Engineer: The target is a short-chain dehydrogenase from Pseudomonas, or possibly one domain of it. The binder is a nanobody, and residues are numbered sequentially along each chain as shown.

Target sequence: MVPNLDSETLLANASQDLASVQALTVHLAFEVDGSHRDVALGICRILEGVQLMVDRMLDLYEVPEPE

Starting nanobody: QVQLQESGGGLVQAGGSLRLSCAASGQGFRVLAMGWFRQAPGKEREFVALIIWRGGVTYYADSVQGRFTISRDNAETTVYLQMNSLKPEDTAVYYCAAIASDLTVDGPAYLYWGQGTQVTVSS

Modelled complex:
Amino acid sequence: MVPNLDSETLLANASQDLASVQALTVHLAFEVDGSHRDVALGICRILEGVQLMVDRMLDLYEVPEPE
Amino acid sequence: QVQLQESGGGLVQAGGSLRLSCAASGQGFRVLAMGWFRQAPGKEREFVALIIWRGGVTYYADSVQGRFTISRDNAETTVYLQMNSLKPEDTAVYYCAAIASDLTVDGPAYLYWGQGTQVTVSS
């Protein structure tokens, strides 16, 4: 039997970790050049996509929607 | 392409406040993050603050933590830097920076810099 996991809590934790990793990677992208910057920028794009997916799932838990 | 236009720099006495703005403009782009850097004469450019556009997560350099606040206006694609309790060592040219991509989901991201705005803090 799979343990009961609180999906909202797991997604919220993942969302926070993703935001933190995005900030670190963005900072790196600003500090490096050449091929290293290209890699950092590519990571930023991937993280944005994953962040969007996680945030969309979180919207399913009756979080108040901004106007 | 994305263009960045800073404004709000100037001369202020120590202990005072300034608010910098940076507007991003262009066709068909989405901002992923924006931030501020500064460069004093004879020194290397240093990180000041950044904001992740989605969700508004912020990070600050230790030297400005608690004194500076970065924020954004999503509708205007504009980032702000509220600078309080200014010190003479905050004197520098402040540069806006952005990471942005075109509106395609899989489009590449690029780094953009503004031209800079002078902030001078007198004792």

What does the site look like?

Analyst: It is helical. Ala19, Ala23, Val26, Phe30 and Leu41 of the target offer a greasy surface, while Arg37, Arg45, Glu48 and Asp55 add charge. In the starting model, the binder's Leu50, Ile52 and Ile99 meet the greasy part. Its Arg30 and Arg54 form salt bridges with the target's Glu48 and Asp55, and the backbones of its Val105 and Gly107 hydrogen-bond to the target's Arg45. All of this, structures and binding effects alike, is computed and would need experiments to confirm it.

Engineer: The first round puts lysine in place of Asp106, in the third CDR loop. What happens?

Analyst: The substitution is predicted to be harmless, with no real gain, so the parent stays as it is. Asp106 only grazes the target's Arg45, and Lys106 does the same. Reversing the charge beside an arginine might be expected to hurt, but with so little contact there is probably not much to lose.

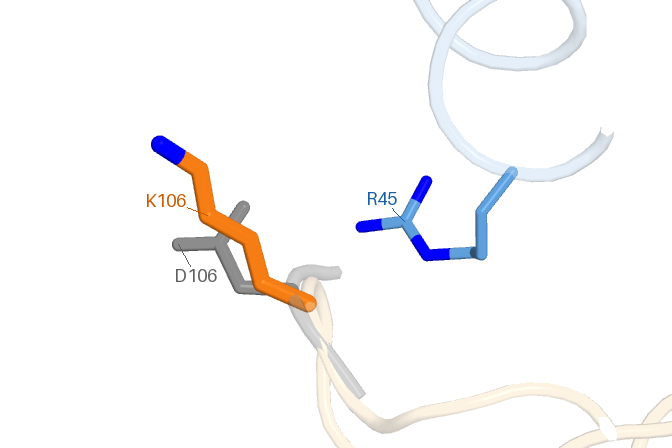
Lysine in place of the binder's Asp106, with the old side chain in gray, the new one in orange and the target's Arg45 in blue. These views use one predicted model apiece and draw its polar contacts as dashes; the text follows the consensus of the predictions, so the two can differ.

Engineer: And tyrosine in place of Asp106, in that same parent?

Analyst: Predicted binding is again about the same, and the parent is kept. The tyrosine is large and aromatic, yet it has only a marginal contact with the target's Arg45, as the aspartate did. Size alone seems to buy nothing if the side chain finds no surface to cover.

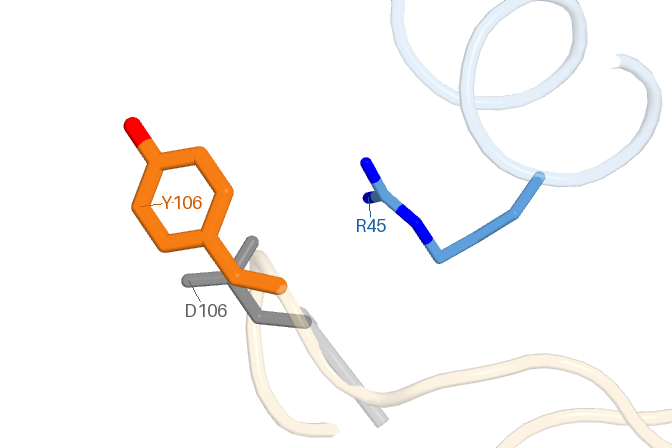
Tyrosine in place of the binder's Asp106, shown with the target's Arg45.

Engineer: Next is isoleucine in place of Leu111, near the end of the third CDR.

Analyst: This one neither helps nor harms in the predictions, so Leu111 remains. The leucine lies against the target's Phe30 and Arg37. The isoleucine keeps both and also touches Ala29 and Leu41. The two side chains are similar in size and greasiness, which may be why the extra contacts bring no predicted gain.

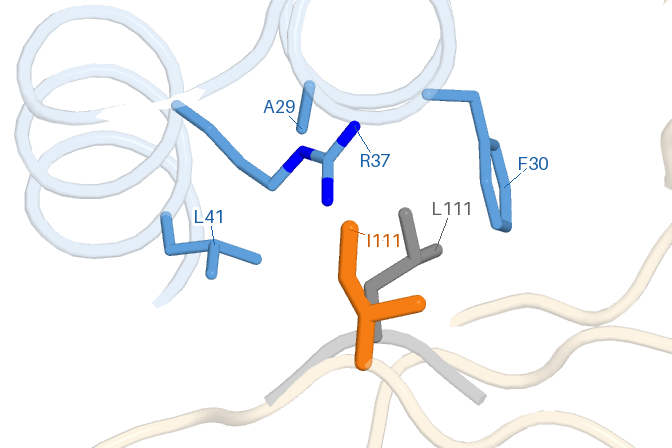
Isoleucine in place of the binder's Leu111, shown with the target's Ala29, Phe30, Arg37 and Leu41.

Engineer: What about valine in place of Arg54, in the second CDR? That removes a charge.

Analyst: The modelled interaction is essentially unchanged, and the parent keeps its arginine. Arg54 has a salt bridge with the target's Asp55 and lies against Gln51 and Leu52. Val54 retains only Leu52. Losing a salt bridge without a predicted penalty suggests that this one, at the edge of the site, contributes little overall.

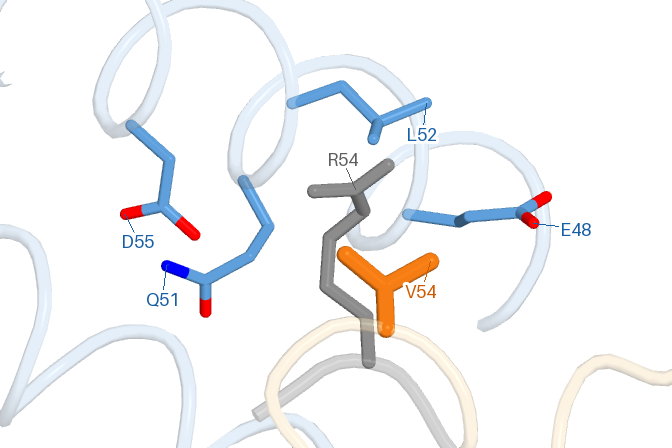
Valine in place of the binder's Arg54, shown with the target's Glu48, Gln51, Leu52 and Asp55.

Engineer: Now methionine in place of Ser101, in the third CDR.

Analyst: It outperforms the parent in silico, so Met101 is carried forward. Ser101 has only a slight contact with the target's Arg45, whereas Met101 rests against both Arg45 and Glu48. The likely reason is size: methionine covers surface that serine cannot reach. Nearby, the binder's Arg54 gains a salt bridge with Glu48, while Phe47 loses its contact with His27 and Ile52 loses Gln22.

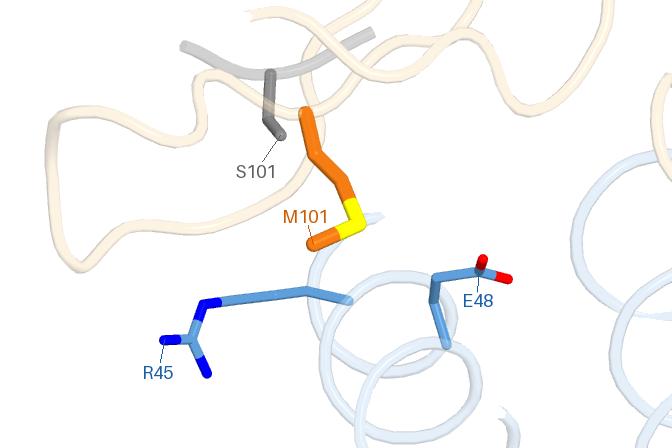
Methionine in place of the binder's Ser101, shown with the target's Arg45 and Glu48.

Engineer: With Met101 in the parent, the next round tries alanine in place of Leu32, in the first CDR.

Analyst: The substitution is predicted to be harmful and is dropped. Leu32 lies against the target's Glu48, but Ala32 manages only a faint touch on Gln22. Alanine is probably too short to fill the space. The binder's Arg30 also loses its contact with Leu52, and a salt bridge between the binder's Asp106 and the target's Arg45 disappears, so the damage may not all come from position 32 itself.

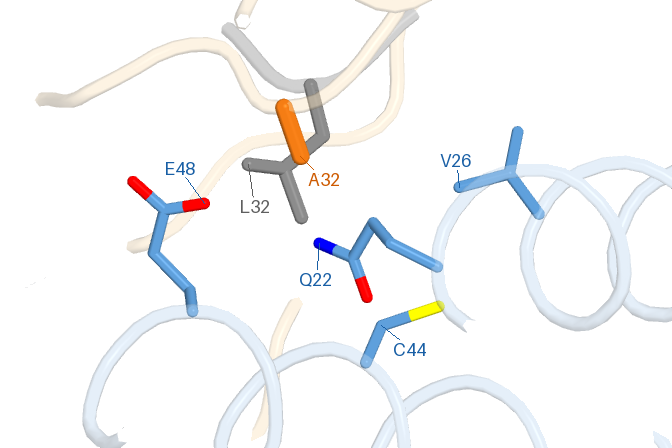
Alanine in place of the binder's Leu32, shown with the target's Gln22, Val26, Cys44 and Glu48.

Engineer: Then lysine in place of Ile52, in the second CDR.

Analyst: Predicted binding is weaker, and Ile52 stays. The isoleucine sits against the target's Ala23 and Val26. The lysine keeps Ala23, swaps Val26 for Gln22, and gains no charged partner. A plausible reading is that a positive charge is a poor fit for a greasy patch.

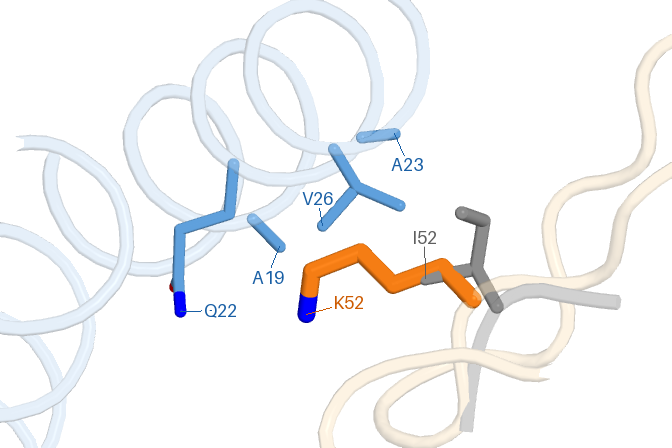
Lysine in place of the binder's Ile52, shown with the target's Ala19, Gln22, Ala23 and Val26.

Engineer: How does asparagine in place of Tyr110 fare, late in the third CDR?

Analyst: It makes no meaningful difference in the predictions, and the parent is unchanged. Both the tyrosine and the asparagine have just a glancing contact with the target's Leu41. Giving up a large aromatic ring for a small polar group appears to cost little because the ring is hardly used.

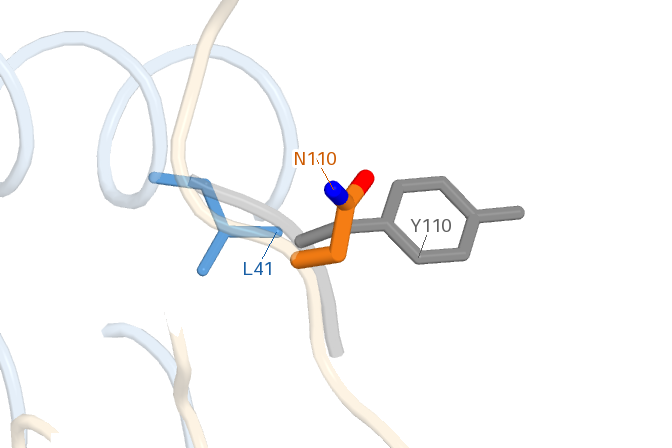
Asparagine in place of the binder's Tyr110, shown with the target's Leu41.

Engineer: Tyrosine in place of Asp106 returns here, now alongside Met101. Does the new parent change the answer?

Analyst: No, it is still predicted to be harmless, and the aspartate stays. The test is more telling this time, because Asp106 now forms a salt bridge with the target's Arg45, and Tyr106 reduces that to a marginal touch. The salt bridge therefore seems to add little to the predicted binding.

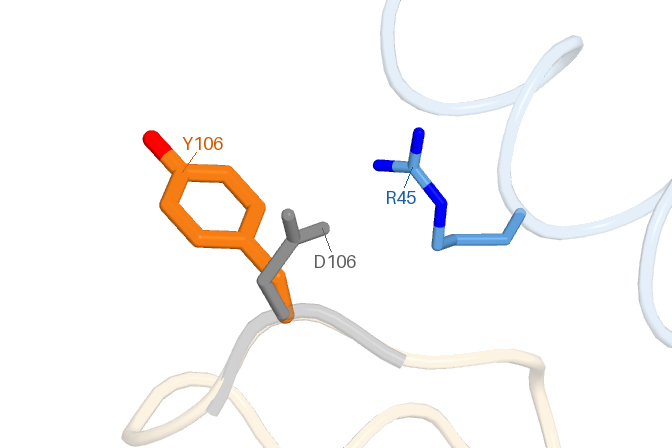
Tyrosine in place of the binder's Asp106 in the parent carrying Met101, shown with the target's Arg45.

Engineer: Back at the neighboring loop position, what does leucine in place of Tyr110 do?

Analyst: The prediction holds level, so Tyr110 is retained. Like the tyrosine, the leucine only skims the target's Leu41. Polar, aromatic and aliphatic side chains have now all come out alike here, which fits a position that takes little part in the interface.

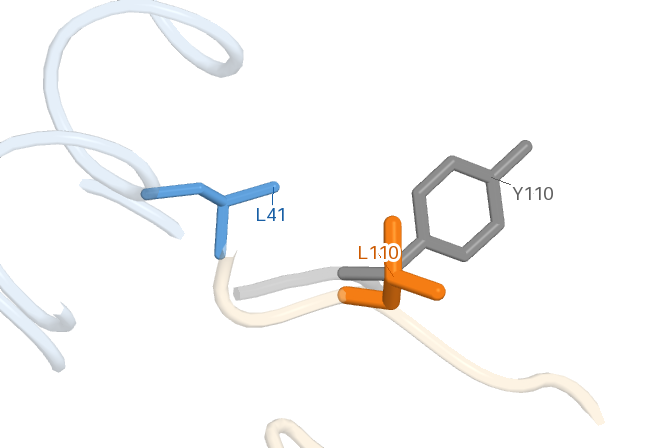
Leucine in place of the binder's Tyr110, shown with the target's Leu41.

Engineer: Position 52 again, this time with threonine in place of Ile52.

Analyst: Predicted binding is about the same, and the parent keeps Ile52. Thr52 holds on to the target's Ala23 but loses Val26. The binder's Val57 and Tyr59 both pick up contacts with Ala23, which may compensate. Threonine is mildly polar but carries no charge, so it is probably easier to accommodate here than lysine.

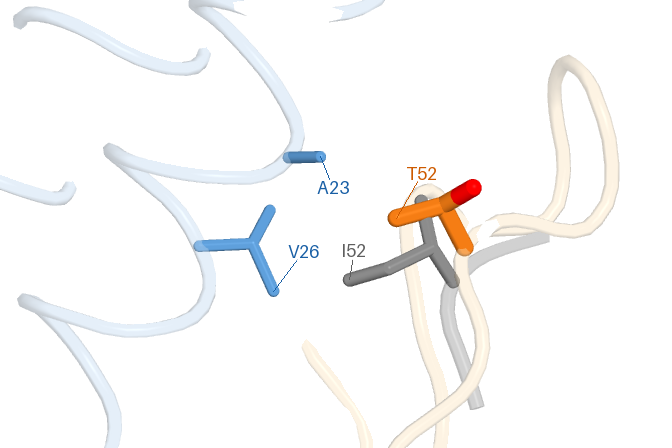
Threonine in place of the binder's Ile52, shown with the target's Ala23 and Val26.

Engineer: And isoleucine in place of Leu32?

Analyst: The modelled interaction gets stronger, and Ile32 joins Met101 in the parent. Leu32 lies against the target's Glu48 alone, while Ile32 reaches Gln22, Cys44 and Glu48. The two residues are equally greasy and similar in size, so the gain probably comes from a better fit of shape. It comes even though the binder's Arg54 loses its salt bridge with Glu48.

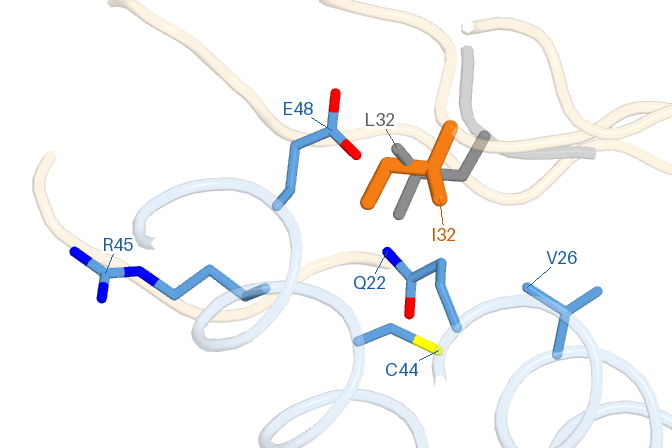
Isoleucine in place of the binder's Leu32, shown with the target's Gln22, Val26, Cys44, Arg45 and Glu48.

Engineer: Can that position take something longer, such as methionine in place of Ile32?

Analyst: It is predicted to be strongly harmful, and Ile32 is kept. Met32 still lies against the target's Cys44 and Glu48 but loses Gln22, and the binder's Arg30 loses Leu52. Methionine's longer, more flexible chain may fit less well, but these modest changes don't fully explain so large a loss.

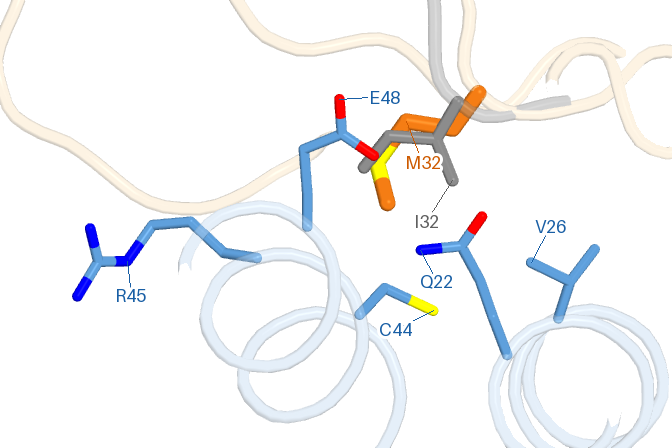
Methionine in place of the binder's Ile32, shown with the target's Gln22, Val26, Cys44, Arg45 and Glu48.

Engineer: Lysine in place of Ile52 comes up once more, now with Ile32 present.

Analyst: It underperforms badly in silico, and the parent stands. Unlike before, Lys52 does find polar partners: a hydrogen bond to the target's Gln22 and a salt bridge with Glu48. What it gives up is Ala23 and Val26. The new polar contacts evidently don't make up the difference in the prediction, perhaps because the charge is costly to bury near greasy residues.

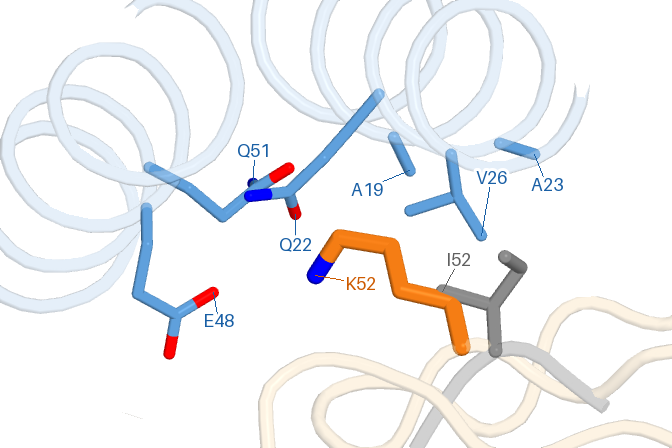
Lysine in place of the binder's Ile52 in the parent carrying Ile32, shown with the target's Ala19, Gln22, Ala23, Val26, Glu48 and Gln51.

Engineer: The next round makes two substitutions together: histidine in place of Ile32 and serine in place of Asp106.

Analyst: The pair brings a large predicted loss, and neither is carried forward. His32 keeps the target's Glu48 but loses Gln22 and Cys44, while Ser106 gives up the salt bridge with Arg45. The binder's Arg30 also loses Glu48 and Leu52. Other changes at 106 were harmless, so the polar histidine is the likelier culprit, though neither substitution was tested alone.

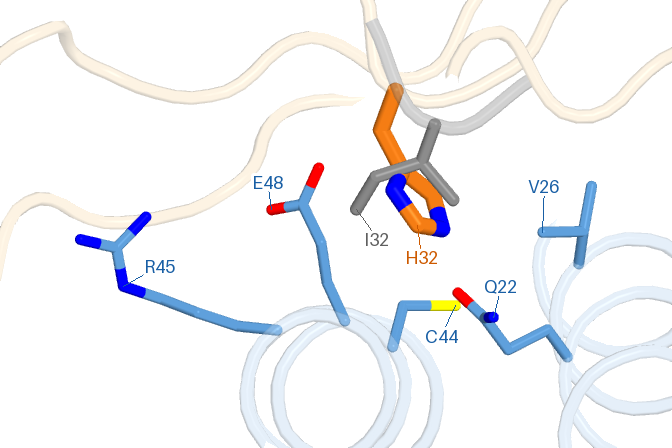
Histidine in place of the binder's Ile32, shown with the target's Gln22, Val26, Cys44, Arg45 and Glu48.

Engineer: Another pair: aspartate in place of Gly55, in the second CDR, and methionine in place of Leu111.

Analyst: Together they are predicted to be helpful, and both enter the parent. Asp55 of the binder makes only a slight contact with the target's Ala19, where the glycine had no steady one. Met111 keeps the target's Phe30 and Arg37 and trades Leu41 for Ala29. The contacts change too little to explain the gain, and it can't be assigned to either substitution.

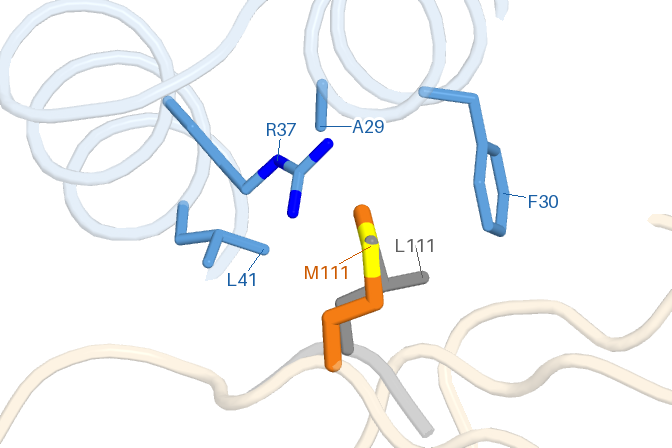
Methionine in place of the binder's Leu111, shown with the target's Ala29, Phe30, Arg37 and Leu41.

Engineer: What about leucine in place of Ala109, in the third CDR?

Analyst: Predicted binding is weaker, so Ala109 stays. The alanine lies against the target's Leu41 and shares a backbone-to-backbone hydrogen bond with it. Leu109 loses both and shifts to Cys44 and Arg45. At the same time, the binder's Ile32 loses Gln22 and Cys44, and Ala33 loses Val26. The bulkier side chain probably crowds a tight spot.

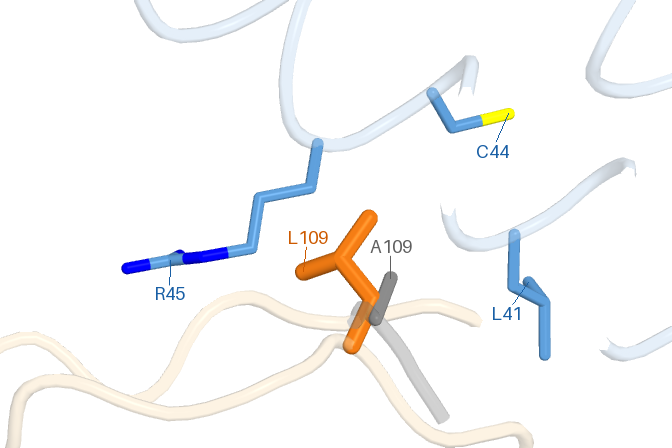
Leucine in place of the binder's Ala109, shown with the target's Leu41, Cys44 and Arg45.

Engineer: Which design is the overall best, then?

Analyst: It is the parent as it now stands, with Ile32, Asp55, Met101 and Met111. Its predicted binding is far stronger than the starting design's, and its interface is modelled with confidence.

Final nanobody: QVQLQESGGGLVQAGGSLRLSCAASGQGFRVIAMGWFRQAPGKEREFVALIIWRDGVTYYADSVQGRFTISRDNAETTVYLQMNSLKPEDTAVYYCAAIAMDLTVDGPAYMYWGQGTQVTVSS

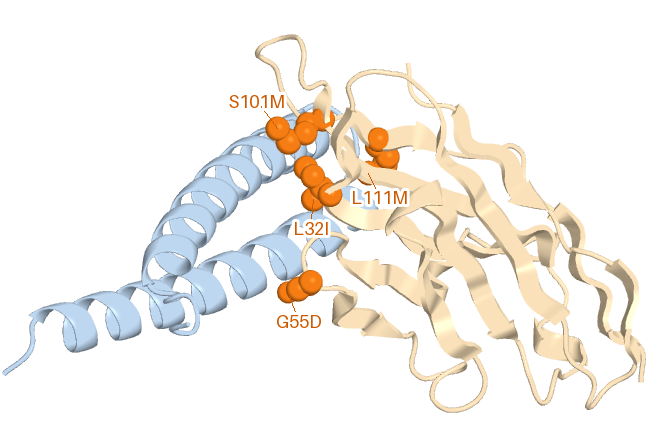
The whole final complex, with the target in pale blue, the binder in pale orange and the side chains that differ from the start as orange spheres.

Engineer: So what does this target want from a binder?

Analyst: The predictions favor a greasy center with a close fit. Position 32 is the most sensitive one tested: isoleucine is preferred over leucine, alanine is too small, methionine does badly, and histidine looks poor, though it was tried only as part of a pair. Position 52 should stay uncharged. Isoleucine and threonine are both acceptable there, but lysine is harmful in either parent, even when it finds polar partners.

In the third CDR, methionine at 101 is favored for covering Arg45 and Glu48 of the target, and 109 should stay small, since leucine costs the contacts with Leu41. At 111, leucine and isoleucine rank alike. Methionine works there too, but its gain came together with Asp55, so the credit remains open.

The binder's Leu50 and Ile99 also meet the greasy surface around Val26 and Phe30, and the backbones of Val105 and Gly107 hold Arg45. Those positions were never varied, so keeping them is a cautious choice that no round has tested.

Positions 106 and 110 tolerate varied side chains and offer little to gain from the changes tried. Arg54 could also be replaced by valine in the starting design without a predicted penalty. The broader lesson is that an added salt bridge or hydrogen bond doesn't guarantee stronger predicted binding here, particularly if it costs greasy contact at the center.